Target, a cupin domain-containing (S)-ureidoglycine aminohydrolase from Alphaproteobacteria: MNKGLITNFSKNAPVRQVVDDTKNNISGDPLFGRWLHFEDRSGVIRSGVWEANKSVFLDVMDGIVEFCQIIEGEVTIKSLDDGTVQTMKVGDAFVMENGSRMEWTVDNYVKKTFVIVRIAENRD

Starting binder, a nanobody (VHH): QVQLVESGGGLVQAGGSLRLSCAASGFTPEIREYWWYRQAPGKEREWVAAILVRDGDTWYADSVKGRFTISRDNAKNTVYLQMNSLKPEDTAVYYCNVKASTDGFDYYSYWGQGTQVTVSA

Structure prediction before any mutation:
């Protein structure tokens, strides 16, 4: 049994999933697309590609940290913690720390790579 | 079978208080988050408040900050919304929304049928 593999997102793409992230949809089309390229065996890390068309939705980092890099289109993110607003464009990379709360506005289209890491339940 | 039962709505005069409850049952995935939303006639649904099961962190829409308090009782799988200093603009159907997950990555959203809150001038 192999101990580990190298996963190349440019090869052998997984099936695109339609993701119903109606969790916090405010307006627009609630259906999103995801290619889940990697899940670690211990259930701590997920990584892949995600896309959305025109929409506005809320998001919260609930026990996770997420790295994103925009690979197509753009998205505007408003922090609900301090009100700052940033537009993320192709090539921009950012981290959403655990506990961050934000509003995403997709005026047309966005596609990103992501890595999501679960943090431990309750600090002890 | 998943069920969400809201209660505590009704008619109240401006300046009054109500406490909404939402009892969750039948969840196989672990409940991770409780949310309250509301929808007035002819308007889009808007979020009101949320609480995370993991650490009890809460946040509120600007329109209700300082007047509404979300809380939960883990033993009863129940979320509450204490609504004080009610205004006619708070008139809406209030919906409980539960987010559940088995893996902590993929969340599934469940909605109650709503409870009417009417605030008279």
């Amino acid at each position: 049994m192999n101990k580990g593999l190298i996963t190349n997102f440019s090869k052998n793409a997984p099936v695109r999933q339609v993701v119903d992230d109606t969790k916090n949809n405010i307006s627009g089309d609630p259906l999103f697309g995801r290619w889940l390229h990697f899940e670690d065996r211990s259930g701590v890390i997920r990584s892949g590609v995600w896309e959305a068309n025109k929409s506005v939705f809320l998001d919260v980092m609930d026990g996770i940290v997420e790295f994103c890099q925009i690979i197509e289109g753009e998205v505007t993110i408003k922090s609900l913690d301090d009100g700052t607003v940033q537009t993320m464009k192709v090539g921009d990379a950012f981290v959403m720390e655990n506990g961050s709360r934000m509003e995403w506005t997709v005026d047309n289209y966005v596609k990103k790579t992501f890595v999501i890491v679960r943090i431990a339940e309750n600090r002890d | 079978q998943v069920q969400l039962v809201e209660s505590g709505g009704g008619l109240v005069q401006a300046g009054g208080s109500l406490r909404l409850s939402c009892a969750a049952s039948g969840f196989t995935p672990e409940i991770r988050e409780y949310w309250w939303y509301r929808q007035a006639p002819g308007k889009e649904r808007e979020w009101v408040a949320a609480i995370l099961v993991r650490d009890g962190d809460t946040w509120y829409a600007d329109s209700v900050k300082g007047r509404f308090t979300i809380s939960r009782d883990n033993a009863k799988n129940t979320v509450y919304l204490q609504m004080n200093s009610l205004k006619p603009e708070d008139t809406a159907v209030y919906y409980c929304n539960v987010k559940a997950s088995t893996d902590g990555f993929d969340y599934y959203s469940y909605w109650g049928q709503g409870t009417q809150v009417t605030v008279s001038a």

Both chains are numbered sequentially, without antibody numbering. The target's site includes helix residues K23 and N24, nonpolar strand residues I45, L58, V60 and I116, arginines R34, R46, R101 and R118, and a loop carrying D62 and G63. Every structure and outcome here is computed, not measured. Each step makes one or more swaps in the parent, the best design so far.

## Step 1: L52H

Q: What happens when the binder's L52, in CDR2, becomes histidine?

A: L52H scores far below the parent. The leucine rests against target D62, but the histidine variant has no reliable modelled placement. A rigid, polar ring may fit this spot poorly.

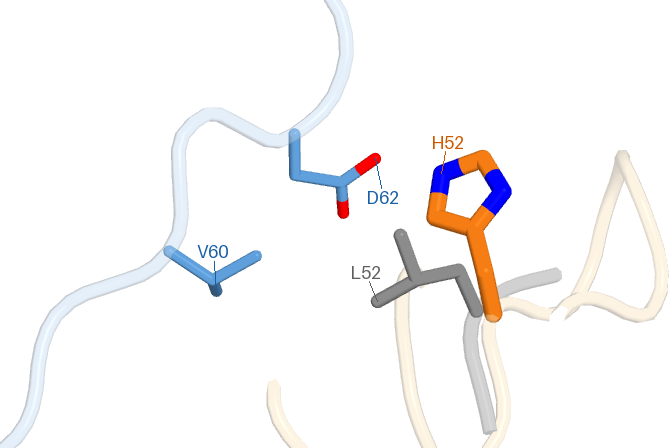
L52H laid onto the parent's pose near target V60 and D62, with the old side chain gray, the new one orange and target residues blue. Throughout, dashed lines are the polar contacts of just the one model drawn; the discussion ignores those that don't recur across predictions.

## Step 2: K99W

Q: How does K99W, in CDR3, fare?

A: It is predicted to be strongly deleterious. The lysine lies along target K23 and hydrogen-bonds to its backbone. With tryptophan, no dependable binding arrangement emerges, perhaps because the bulky ring cannot follow a flexible chain's path.

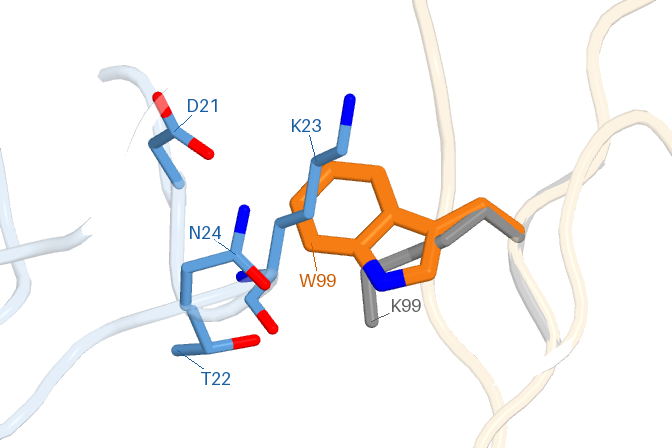
K99W laid onto the parent's pose beside target D21, T22, K23 and N24.

## Step 3: R32L and D106E

Q: What comes of pairing R32L in CDR1 with D106E in CDR3?

A: The pair scores well below the parent. Binder R32 sits near the like charge of target R118, while binder D106 forms salt bridges with target R34 and R46. The swaps remove the former charge and extend the latter's reach, but the variant's position is uncertain, and neither can be blamed alone.

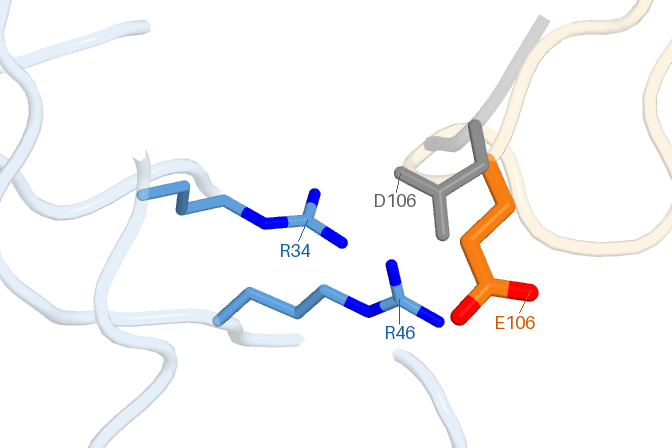
D106E laid onto the parent's pose near target R34 and R46.

## Step 4: L52T

Q: What about the smaller threonine at binder position 52?

A: L52T is predicted to be very harmful. Threonine only grazes target D62. Nearby, binder R54 leaves target G63, and binder T58 loses its backbone hydrogen bond to target R101. Together with L52H, this suggests that leucine's shape and nonpolar surface help seat CDR2.

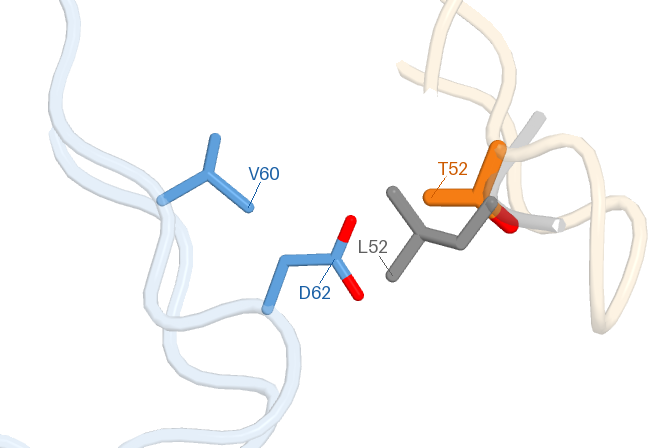
L52T beside target V60 and D62.

## Step 5: D57P, G104K, Y107G and S109F

Q: How does D57P in CDR2 do alongside G104K, Y107G and S109F in CDR3?

A: This variant scores far below the parent. Binder S109 lies against target K23, while D57, G104 and Y107 only brush the target. The variant finds no convincing placement, so contacts cannot explain the result, though moving glycines and adding proline could reshape the loops.

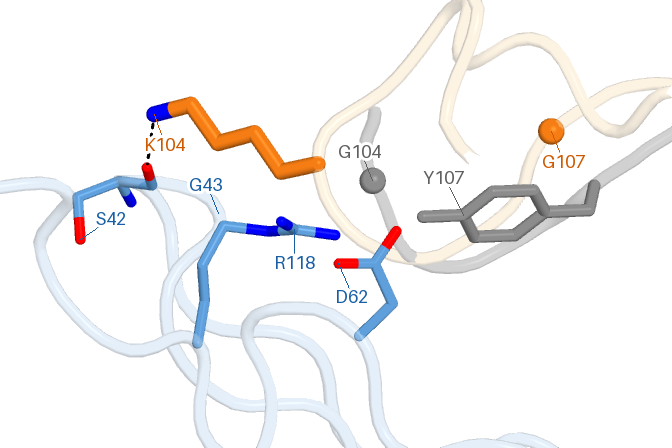
G104K and Y107G with target S42, G43, D62 and R118.

## Step 6: E33D and T58L

Q: What do E33D in CDR1 and T58L in CDR2 do together?

A: They are predicted to be highly deleterious. Binder E33 forms a salt bridge with target K23 but also presses against the like-charged target D62; binder T58 bonds through its backbone to target R101. Aspartate keeps the charge on a shorter arm, and leucine adds bulk. With the complex unresolved, the cause stays open.

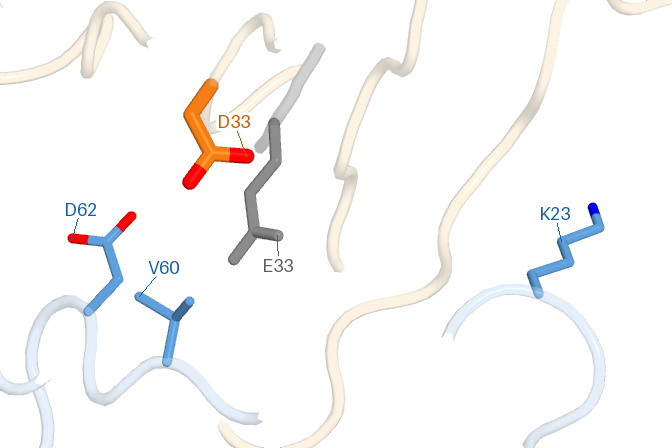
E33D with target K23, V60 and D62.

## Step 7: E30R and E33Q

Q: What is the effect of E30R with E33Q, both in CDR1?

A: The pair scores above the parent and is carried forward. Glutamine gives up the salt bridge to target K23, but replaces the repulsion with target D62 by a hydrogen bond. Binder position 30 goes from no steady contact to skimming target D124. Both swaps make CDR1 less acidic near target aspartates, a plausible benefit, although their shares cannot be separated.

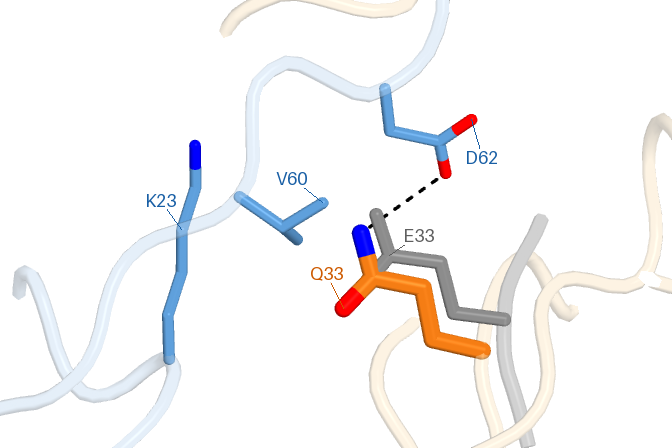
E33Q with target K23, V60 and D62.

## Step 8: K99F and F105L

Q: How does CDR3 respond to K99F plus F105L?

A: The combination is predicted to be very harmful. Binder F105 nestles among target G43, V44, I45, R46, I116 and R118, whereas leucine reaches only the arginines. Binder F99 sits closer against target K23 and N24 than this parent's lysine does, and binder R32 and Y107 gain hydrogen bonds to target N122. The underfilled pocket may outweigh these gains.

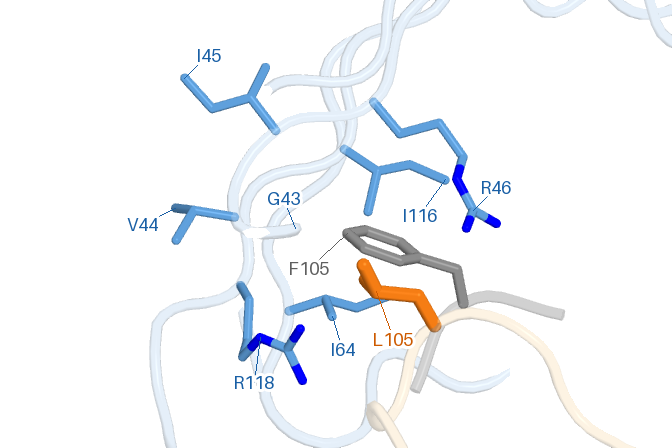
F105L among target G43, V44, I45, R46, I64, I116 and R118.

## Step 9: R30S and D106N

Q: Where do R30S in CDR1 and D106N in CDR3 leave the design?

A: It scores far below the parent. Neutral asparagine trades the salt bridges with target R34 and R46 for a hydrogen bond to R34, and serine drops the faint contact with target D124. Losing the charge pairing seems the likelier cause, though it is not isolated.

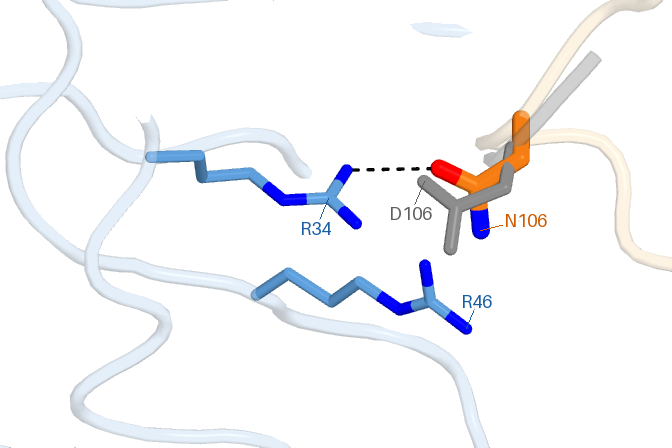
D106N beside target R34 and R46.

## Step 10: F105E

Q: What does F105E do on its own?

A: It is predicted to be deleterious. Of the target pocket around the ring, glutamate keeps only R46. Binder W47 also leaves target L80, while binder K99 gains a salt bridge to target D21 and binder Y107 a hydrogen bond to target D62. Despite its flanking arginines, the pocket appears to prefer a broad nonpolar surface to an acid.

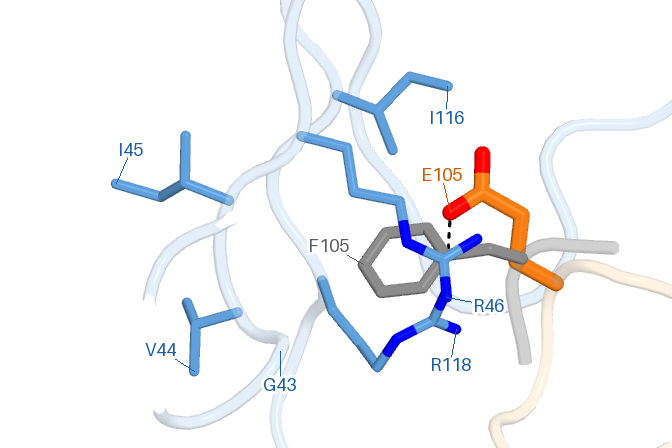
F105E among target G43, V44, I45, R46, I116 and R118.

## Step 11: W35Y, K99L, D103Q and D106Y

Q: How does W35Y in CDR1 fare with K99L, D103Q and D106Y in CDR3?

A: The set scores far below the parent and yields no trustworthy complex. Binder W35 rests on target N24 and L58, and binder K99 skims the helix. Binder D103 and D106 pair with target R46, and D106 also with R34. Neutralizing both acids could be costly, but the other swaps may contribute.

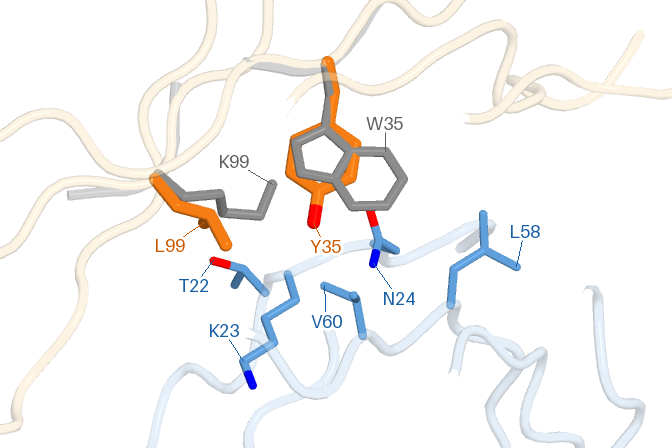
W35Y and K99L laid onto the parent's pose near target K23, N24, L58 and V60.

## Step 12: L52F, R54N, G104R and S109A

Q: What follows from L52F and R54N in CDR2, with G104R and S109A in CDR3?

A: They are predicted to be strongly harmful. Asparagine loses binder R54's salt bridge to target D62 and hydrogen bond to target N98. Binder F52 keeps target V60 but exchanges D62 for R101, and binder A109 shifts from target T22 to K23. Binder R104 brings positive charge near target R118, and binder D103 loses its backbone bond to that residue. Several of these changes could matter.

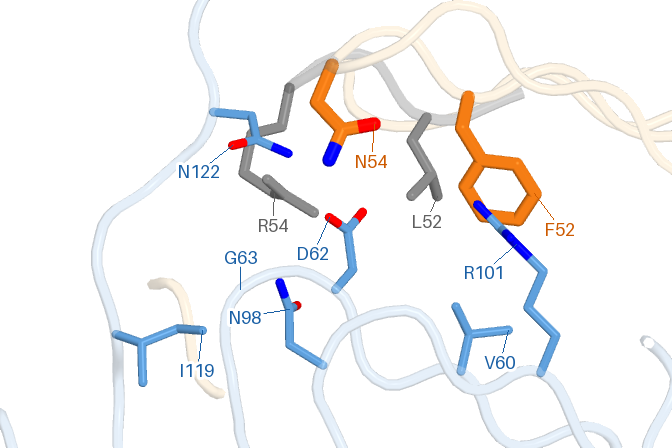
R54N and L52F with target V60, D62, G63, N98 and R101.

## Step 13: K99R

Q: What happens with K99R in CDR3?

A: It is predicted to be beneficial and becomes the parent. Where lysine only skims the target helix, arginine lies along K23 and hydrogen-bonds to its backbone and to N24. Its longer reach and extra donors probably account for the gain, even though binder W47 loses contact with target L80.

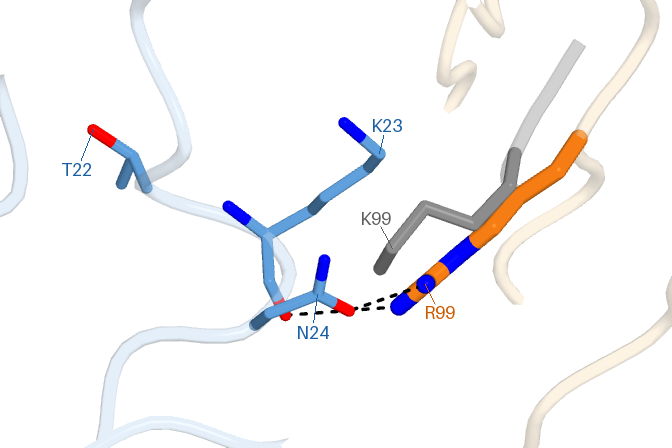
K99R beside target T22, K23 and N24.

## Step 14: R54I, W59V, R99N and F105I

Q: How do R54I and W59V in CDR2 combine with R99N and F105I in CDR3?

A: The result scores far below the parent, with no secure placement. The swaps shrink binder R54 at target D62, W59 at target V60 and R101, R99 at the helix, and F105 in its pocket. Too much of the interface changes to single out a cause.

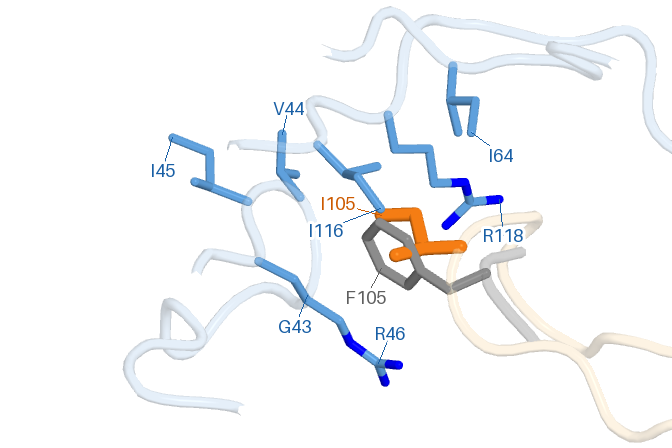
F105I among target G43, V44, I45, R46, I64, I116 and R118.

## Step 15: R32G, T58S, R99K and S109A

Q: What do R32G, T58S, R99K and S109A do across the CDRs?

A: Together they score above the parent and are kept. Glycine removes a positive charge near target R118 and exchanges a hydrogen bond to target N122 for a backbone bond to target D62. Binder S58 loses the bond to target R101. Binder K99 lies against target K23 and N24 without arginine's hydrogen bonds, and A109 stays on K23.

Elsewhere, binder W47 regains target L80 and binder Y107 meets target K23, while binder Y37 loses its bond to K23 and binder R54 leaves target G63. Relief of repulsion may help, but no swap earns individual credit.

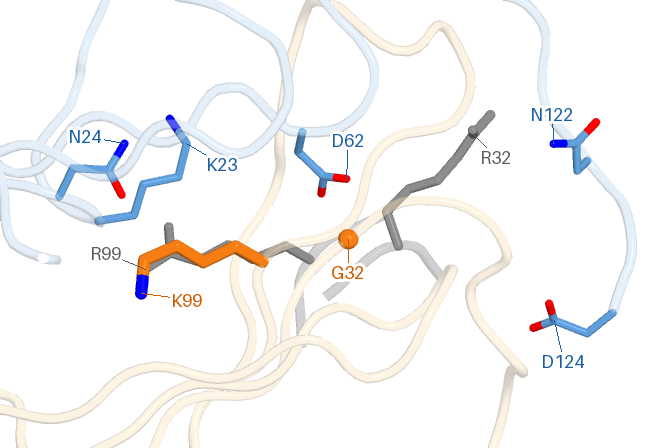
R99K and R32G with target K23, N24, D62, N122 and D124.

## The resulting design

The best design overall comes from step 15: QVQLVESGGGLVQAGGSLRLSCAASGFTPRIGQYWWYRQAPGKEREWVAAILVRDGDSWYADSVKGRFTISRDNAKNTVYLQMNSLKPEDTAVYYCNVKASTDGFDYYAYWGQGTQVTVSA

It carries E30R, R32G, E33Q, T58S and S109A, with lysine restored at 99. It scores far above the start, and its interface is predicted with confidence.

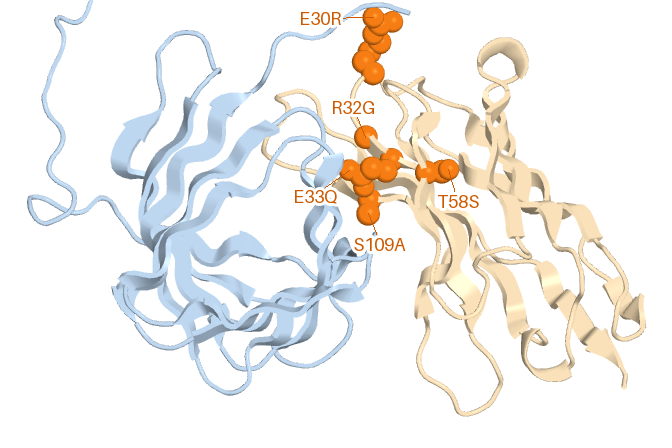
The final complex, with the target pale blue, the binder pale orange and side chains that differ from the start as orange spheres.

## What this target wants

The predictions favor phenylalanine at binder 105, filling the target pocket around I45 and I116, and aspartates at binder 103 and 106 facing the target's arginines. Binder W35, W47 and W59 cover the nonpolar target patch of L58, V60 and L80. At its edge, binder D57 pairs with target R101, and the binder's own D62 with target K78.

Near target D62, they favor neutral hydrogen-bonding groups, such as binder Q33 and the backbone of G32, with L52 and R54 retained. Binder 99 suits a long, flexible lysine or arginine along the target helix.

The clearest things to avoid are histidine or threonine at binder 52, tryptophan at 99 and glutamate at 105. Replacing the CDR3 aspartates, shrinking F105 to an aliphatic residue or placing like charges face to face also looks unfavorable, though that evidence comes from combined swaps.